# Editing a nanobody against Legionella excisionase

A tryptophan in a loop of the target, the excisionase from Legionella, was the most distinctive residue of the binding site. The site also included a helix bearing hydrophobic side chains and a charged loop near the N terminus.

Target sequence: MTKEQYFSREHPRYIPVPNWDIHYEWPSKSALRNLIFHKKTNGFDKVVVKVGKRVLINEAAFFEWVANQGKGV

Starting nanobody (VHH) sequence: QVQLQESGGGLVQPGGSLRLSCAASGFTSSTSFIYWVRQAPEKGLEWVSTIPLKSGRVYYKESVKGRFTVSRDNAKNTLYLQMNSLKPEDAAQYYCATVRFTKGNGMDFYRGQGTQVTVSS

Backbone model:
């Protein structure tokens, strides 16, 4: 009997900005690049990780950041 | 229309357990994940957990890892937050929420009315 699906898999993932849309429909890559452009003022600097020339998104930090933007709703 | 309704809150002793429910409806292709947040008295809103709707992945705030577990009832379109080993600092109004990204990099946030979790000291 199918009652509940448990989401027990939790492991770190860092997604290159160009690959974001392989994993998620939102935000668009354009929107994501805009968030990164303003990262020093919008808190996205905690979400972005640079490894050499590559710009990566810390997936867990992204979701925490999104939740924090919803304060006051 | 996106609609979210939390339930399952109550009073428990430290070390106790509660299971919160998030009944969700009205989602469109632009709604991709649901998250739990909480607000204690005189404190700001605090992120607890996020689950992307089309993924088997889940993310937890560090302080709740190992104690809180998200699950989903496939037949009821309902998410659950199983809270074990509850501590006084977990006492808060708990909300499930989602976001829709809009034109011009906007974000529309939706949450329910919340459900109260009280942990007796």
């Amino acid at each position: 009997m199918t009652k509940e699906q448990y989401f027990s898999r939790e492991h770190p993932r860092y997604i290159p900005v160009p690959n974001w849309d392989i994993h998620y429909e939102w935000p668009s890559k354009s929107a994501l690049r805009n968030l990164i452009f303003h990262k020093k003022t919008n808190g996205f600097d905690k979400v972005v990780v640079k490894v050499g020339k590559r710009v990566l998104i810390n997936e867990a930090a992204f979701f925490e950041w999104v939740a924090n933007q919803g304060k006051g709703v | 229309q996106v609609q979210l309704q939390e339930s399952g809150g109550g009073l428990v002793q430290p070390g106790g357990s509660l299971r919160l429910s998030c009944a969700a409806s009205g989602f469109t292709s632009s709604t991709s994940f649901i998250y739990w947040v909480r607000q204690a008295p005189e404190k700001g809103l605090e992120w607890v957990s996020t689950i992307p709707l089309k993924s088997g992945r889940v993310y937890y705030k560090e302080s709740v890892k190992g104690r809180f577990t998200v699950s989903r009832d496939n037949a009821k379109n309902t998410l659950y937050l199983q809270m074990n080993s509850l501590k006084p600092e977990d006492a808060a109004q708990y909300y499930c929420a989602t976001v829709r990204f809009t034109k011009g990099n906007g974000m529309d946030f939706y949450r329910g009315q919340g459900t109260q979790v009280t942990v007796s000291s």

All structures and effects described here were predicted by computation, and none was tested experimentally. Each round edited the parent sequence, meaning the best binder so far. Residues were numbered sequentially along each chain, without an antibody scheme, and belong to the binder unless assigned to the target.

## Round 1

Glutamate in place of Phe33 signalled a large loss of predicted affinity. This CDR1 phenylalanine had rested against target Phe63, and the variant could not be placed reliably on the target. A charge was probably poorly tolerated against that hydrophobic helix face.

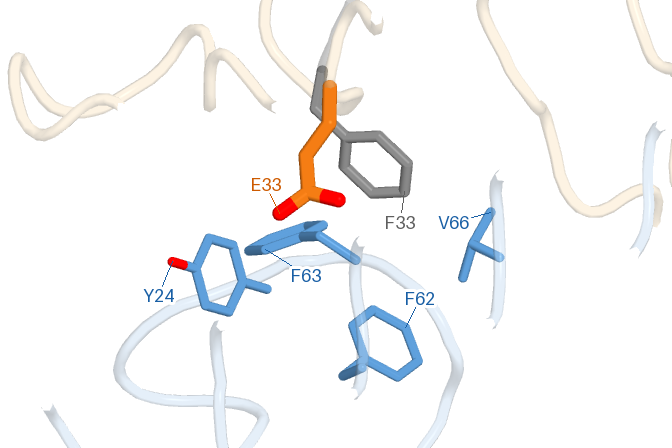
Glutamate (orange) in place of Phe33 (gray), overlaid on the earlier pose, with target Tyr24, Phe62, Phe63 and Val66 in blue. The close-ups each come from a single predicted structure, whose polar contacts are dashed; only those that persist from model to model count as bonds in the text.

## Round 2

With threonine in place of Val58, predicted recognition of the target was better, and the edit was carried forward. The CDR2 valine had touched target Phe7, whereas threonine had no stable partner, and other contacts with target Glu4, Tyr6 and Phe7 disappeared. These losses did not explain the gain, although a polar side chain may have suited an exposed position.

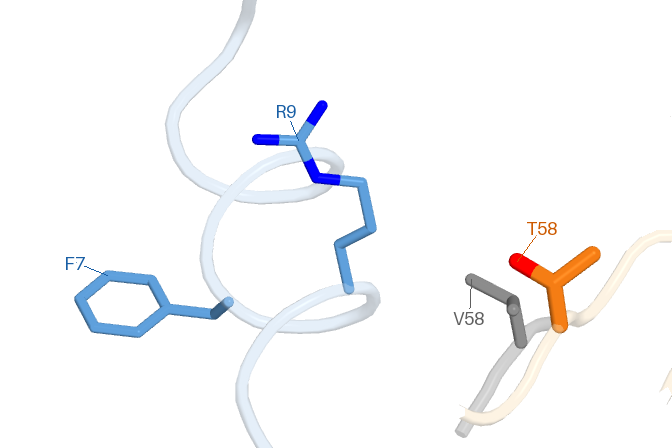
Threonine in place of Val58, with target Phe7 and Arg9.

## Round 3

The predicted affinity conferred by isoleucine in place of Ser32 and threonine in place of Ser55 exceeded that of the parent sequence, and both edits were kept. In CDR1, Ser32 had only grazed target Trp26, while isoleucine lay against both target Tyr24 and Trp26. Position 55 in CDR2 remained peripheral. Better coverage of the aromatic rings was a plausible cause, but neither edit was isolated.

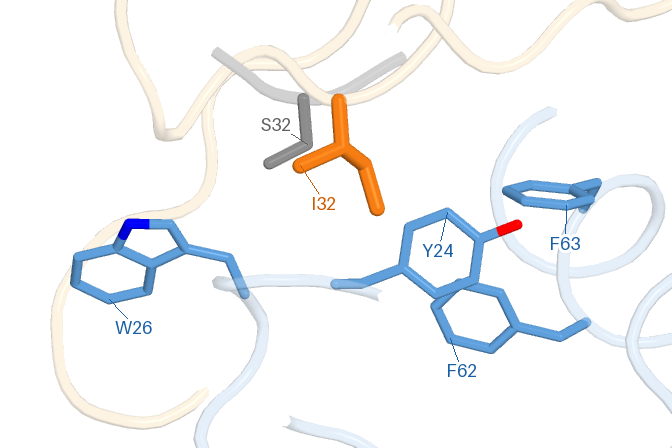
Isoleucine in place of Ser32, with target Tyr24, Trp26, Phe62 and Phe63.

## Round 4

Histidine in place of Phe109 was flagged for a predicted loss of affinity and was dropped. The smaller CDR3 ring still met target Val66, Gln69 and Gly70 but no longer reached target Val73, suggesting poorer hydrophobic coverage at the helix end.

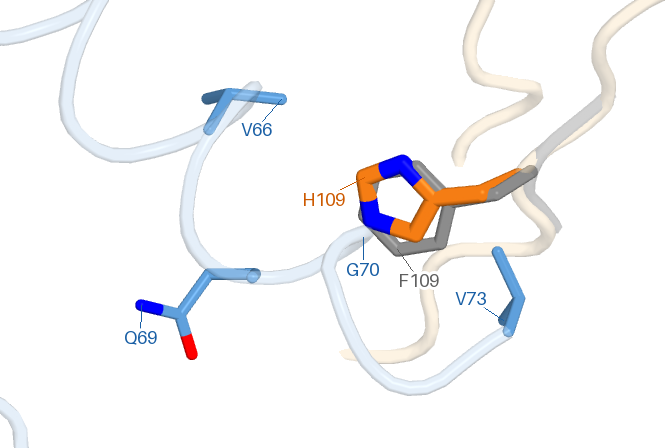
Histidine in place of Phe109, with target Val66, Gln69, Gly70 and Val73.

## Round 5

With phenylalanine in place of Ser29, tryptophan in place of both Ile32 and Tyr59, and tyrosine in place of Phe109, modelled recognition was far poorer. Hydrogen bonds from Ser29 to target Glu25 and from Tyr59 to target Glu59 vanished, and neither new CDR1 ring found a lasting partner. Tyr109 bonded to the backbone of target Val66. The binder also shifted, perhaps to accommodate the added bulk.

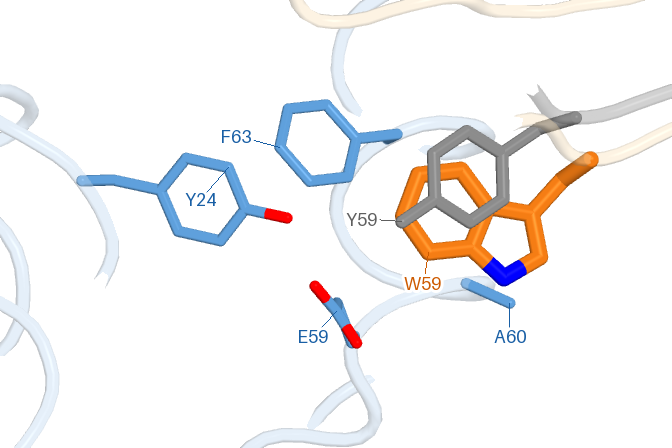
Tryptophan in place of Tyr59, with target Tyr24, Glu59, Ala60 and Phe63.

## Round 6

The computed affinity conferred by tyrosine in place of Ser30, Gly104 and Phe109, together with asparagine in place of Arg57, trailed that of the parent sequence. Arg57 in CDR2 had formed a salt bridge with target Glu59 and a hydrogen bond to the backbone of target His11. The short, neutral asparagine made neither. The tyrosines added only a bond from Tyr109 to the backbone of target Val66, apparently too little to compensate.

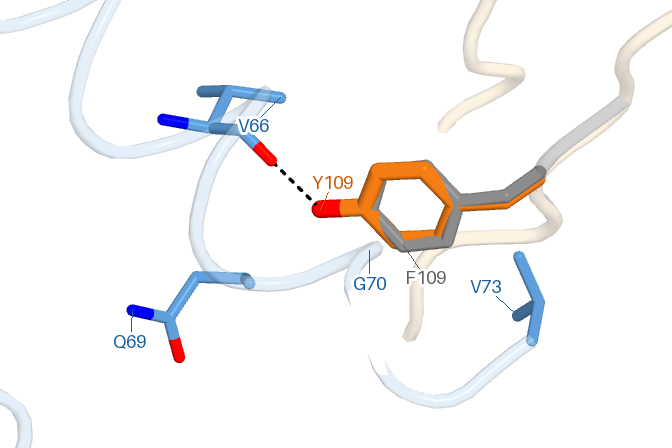
Tyrosine in place of Phe109, with target Val66, Gln69, Gly70 and Val73.

## Round 7

Serine in place of Ile32, valine in place of both Pro52 and Thr58, and aspartate in place of Asn105 signalled a loss of predicted affinity. Ser32 gave up close contact with target Tyr24 and Trp26, while Val52 kept proline's partners. In CDR3, Asp105 hydrogen-bonded to target Ser28 instead of target Asn34. Reversing the earlier edits at positions 32 and 58 may have contributed to the decline.

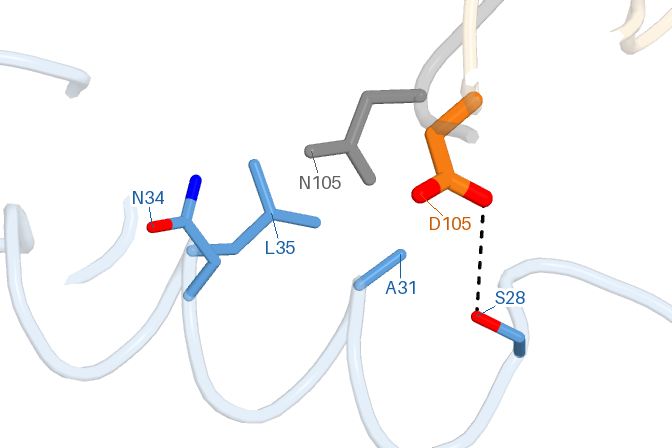
Aspartate in place of Asn105, with target Ser28, Ala31, Asn34 and Leu35.

## Round 8

With arginine in place of both Gly56 and Tyr59, predicted recognition was poorer. Arg56 found no consistent partner. Arg59 formed a salt bridge with target Glu59 and a hydrogen bond with target His23, but lost the tyrosine's contact with target Ala60 and Phe63, and the binder moved. Charge pairing seemed a poor substitute for a ring lying along the helix.

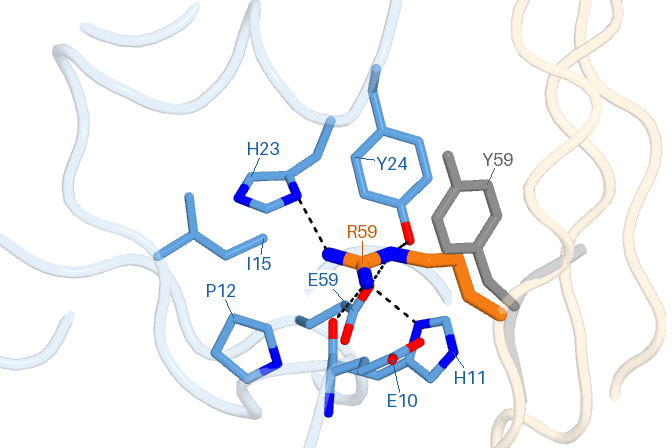
Arginine in place of Tyr59, with the old binder overlaid on the new pose near target His23, Tyr24 and Glu59.

## Round 9

The expected affinity with phenylalanine in place of Ser30 and tyrosine in place of Phe33 fell below that of the parent sequence. Position 30 lost its contact with target Trp26. Tyr33 reached target Tyr24, Phe62 and the Trp26 backbone, but left target Val66, while Ile32 separated from target Tyr24. The added hydroxyl may have disturbed nonpolar packing, though either edit could have been responsible.

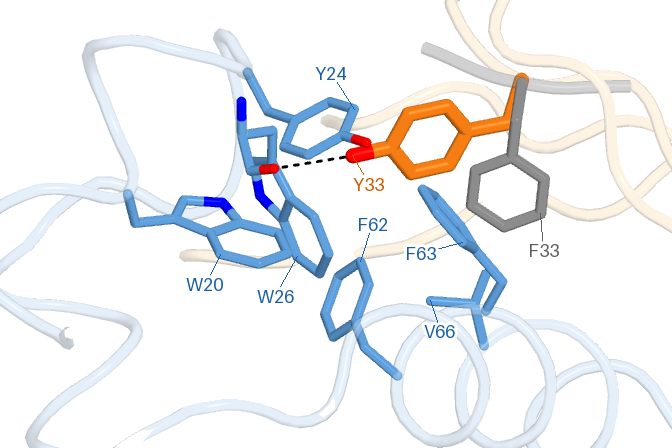
Tyrosine in place of Phe33, with target Tyr24, Trp26, Phe62, Phe63 and Val66.

## Round 10

Leucine in place of Phe33 and serine in place of Thr55 registered as about neutral for predicted affinity, and neither was kept. Leucine held on to target Phe63 but not Val66, and position 55 stayed marginal. Position 33 thus appeared not to require an aromatic ring.

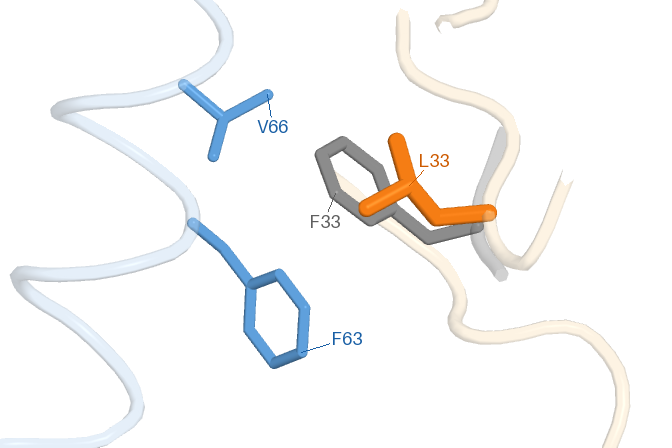
Leucine in place of Phe33, with target Phe63 and Val66.

## Round 11

With tryptophan in place of Arg57 and leucine in place of Asn105, computed recognition was poorer. Trp57 lay along target Arg9, Glu10 and His11 without the arginine's salt bridge or hydrogen bond. Leu105 gained contact with target Trp26 but forfeited the bond to target Asn34, and the binder was displaced. Added hydrophobic surface apparently did not replace those polar interactions.

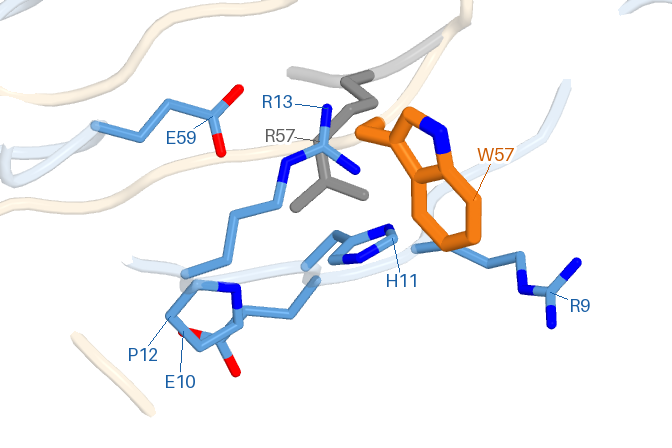
Tryptophan in place of Arg57, with target Arg9, Glu10, His11, Arg13 and Glu59.

## Round 12

The predicted affinity conferred by methionine in place of Phe33, lysine in place of Phe101, aspartate in place of Asn105 and histidine in place of Phe109 exceeded that of the parent sequence. All four edits were carried forward.

The flexible Met33 spanned target Phe63, Val66 and now Ala67, whereas Lys101 retained only target Trp26. Asp105 hydrogen-bonded to the side chain and backbone of target Ser28, and the backbones of Asp105 and Gly106 bonded to target Trp26. His109 bonded to the target backbone at Val66 and Gly70, and Thr55 gained a bond to target Tyr24.

This polar network plausibly helped, but no single edit could be credited. His109 and Asp105 had each appeared in a poorer variant, so their value may have depended on their neighbours.

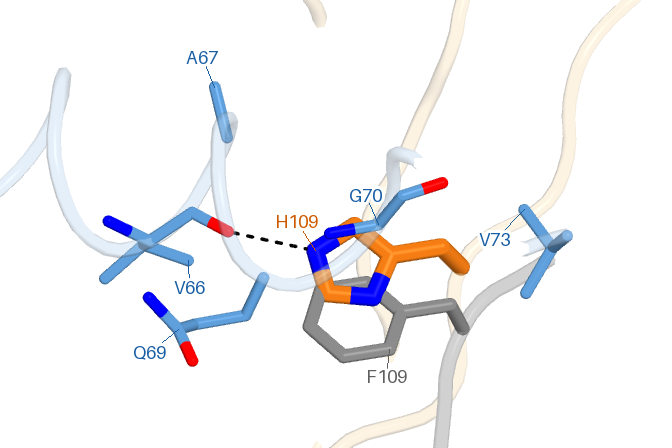
Histidine in place of Phe109, with target Val66, Ala67, Gln69, Gly70 and Val73.

## Round 13

Phenylalanine in place of Lys101 and glycine in place of Asp105 were flagged for a predicted loss of affinity. Phe101 regained target Pro27, but Gly105 kept none of the aspartate's contacts, and Gly106 lost its bond to target Trp26. The aspartate had probably helped hold CDR3 against the target loop.

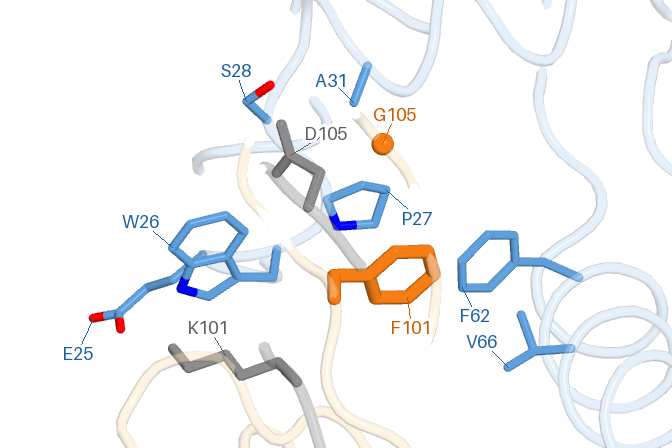
Glycine in place of Asp105 and phenylalanine in place of Lys101, with target Trp26, Pro27, Ser28 and Ala31.

## Round 14

With serine in place of Thr55, modelled recognition was poorer. Serine still touched target Tyr24 but no longer hydrogen-bonded to it, suggesting that threonine's methyl group oriented the hydroxyl. The parent sequence had lacked this bond in round 10, which may explain why the same edit belonged to a neutral pair there.

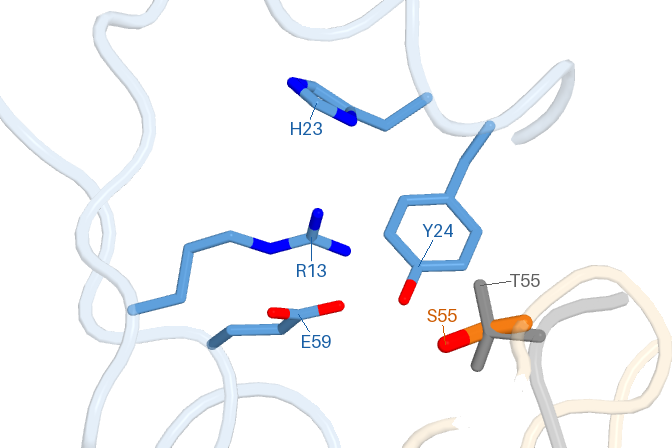
Serine in place of Thr55, with target Arg13, His23, Tyr24 and Glu59.

## Round 15

The computed affinity conferred by valine in place of Thr55, tyrosine in place of Arg57, and asparagine in place of both Tyr59 and Gly106 fell far short of that of the parent sequence. Positions 55, 57 and 106 disengaged as the binder moved, and Asn59 turned from the helix to target Arg13 and Tyr24. Removing polar anchors from CDR2 and CDR3 together likely accounted for the size of the loss.

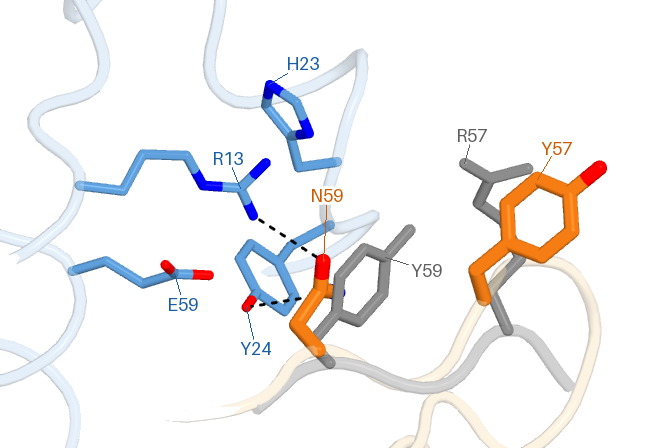
Asparagine in place of Tyr59 and tyrosine in place of Arg57, with the old binder overlaid on the new pose near target Arg13, Tyr24 and Glu59.

## Round 16

Serine in place of Gly104 signalled essentially no change in predicted affinity and was not kept. Neither residue engaged the target consistently, as expected of a CDR3 position with room for a small side chain.

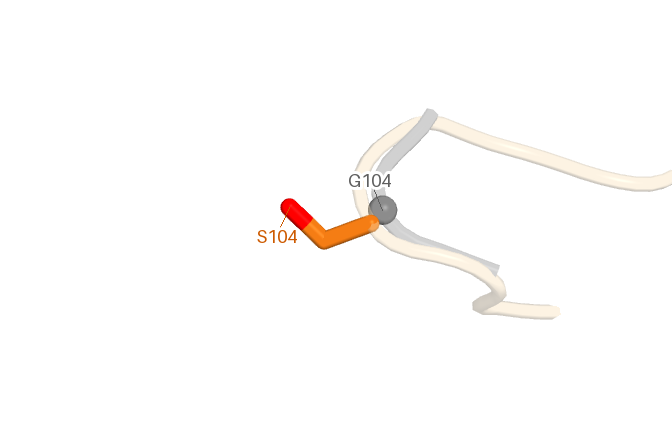
Serine in place of Gly104, with no target residue near enough to be drawn.

## Round 17

With phenylalanine in place of Ile32, aspartate in place of Gly56, histidine in place of Arg57 and glycine in place of Met107, predicted recognition was poorer. The binder repositioned, leaving residues 32, 56 and 57 without stable partners. Met107 in CDR3 had nestled against target Trp26, Trp65 and Gln69, whereas glycine merely brushed target Trp26. Losing this packing and the Arg57 salt bridge may both have mattered.

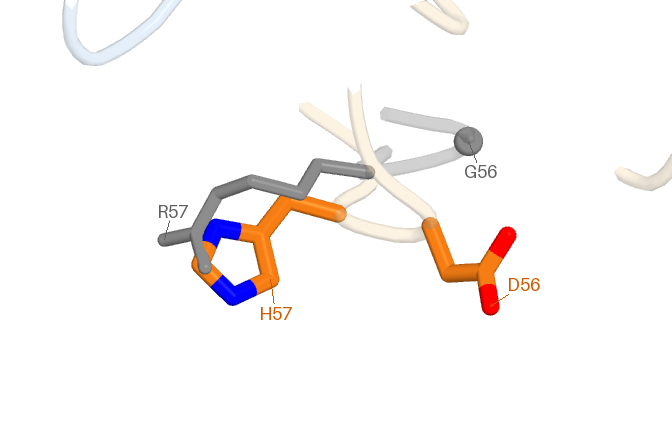
Histidine in place of Arg57 and aspartate in place of Gly56, with the old binder overlaid on the new pose and no target residue near enough to be drawn.

## Round 18

The expected affinity with glutamate in place of Thr58 roughly equalled that of the parent sequence, which was retained. Threonine had only skimmed target Arg9 and Glu10, and glutamate made no persistent contact, consistent with an exposed position.

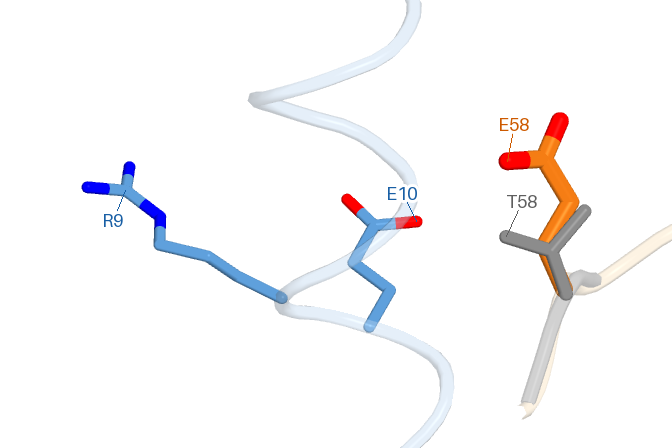
Glutamate in place of Thr58, with target Arg9 and Glu10.

## Round 19

Methionine in place of Ile32, leucine in place of Thr50, lysine in place of Thr58 and arginine in place of Tyr59 pointed to a loss of predicted affinity. Met32 left target Trp26, Leu50 added target Tyr24, and the binder settled differently, with Met33 losing target Val66 and Ala67. Arg59 paired with target Glu59 but abandoned target Ala60 and Phe63 and approached target Arg13, a possible source of repulsion.

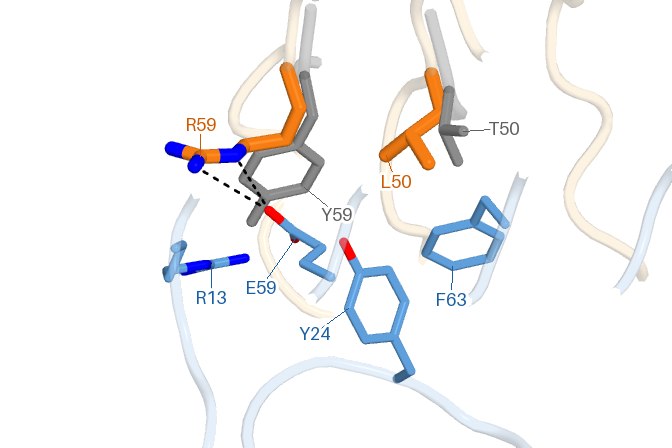
Arginine in place of Tyr59 and leucine in place of Thr50, with the old binder overlaid on the new pose near target Arg13, Tyr24, Glu59 and Phe63.

## The final design

The best design emerged in round 12, combining Ile32, Met33, Thr55, Thr58, Lys101, Asp105 and His109. It was predicted to be far better than the starting nanobody, with moderate confidence in the modelled interface.

Final sequence: QVQLQESGGGLVQPGGSLRLSCAASGFTSSTIMIYWVRQAPEKGLEWVSTIPLKTGRTYYKESVKGRFTVSRDNAKNTLYLQMNSLKPEDAAQYYCATVRKTKGDGMDHYRGQGTQVTVSS

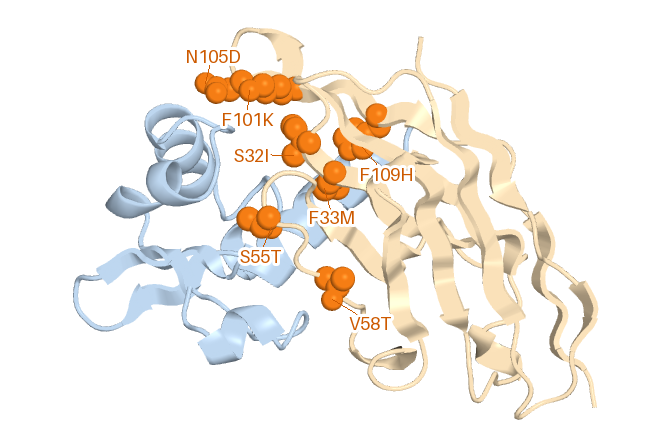
The final complex, with the target pale blue, the binder pale orange and side chains differing from the start as orange spheres.

## What the predictions favored

Against target Phe63, Val66 and Ala67, the predictions favored a nonpolar residue at binder position 33, methionine in the best design, alongside the unedited Tyr35, Trp47 and Val99. Around target Trp26, they favored the hydrophobic but nonaromatic Ile32 and Met107.

Polar anchors surrounded this core. In CDR2, Arg57 supplied a long, positive side chain for target Glu59, Tyr59 combined a hydrogen bond with helix packing, and Thr55 bonded to target Tyr24. In CDR3, Asp105 and Gly106 engaged the target loop and His109 the helix backbone, an arrangement that arose together with Met33 and Lys101. Positions 58 and 104 tolerated some polar alternatives.

The predictions disfavored glutamate at position 33, serine at position 55 once its hydrogen bond had formed, and histidine at position 109 on its own. Variants that replaced Arg57 or Tyr59, or added aromatic bulk at positions 29, 30 or 32, also consistently fared worse, although those edits were only ever tried in combination.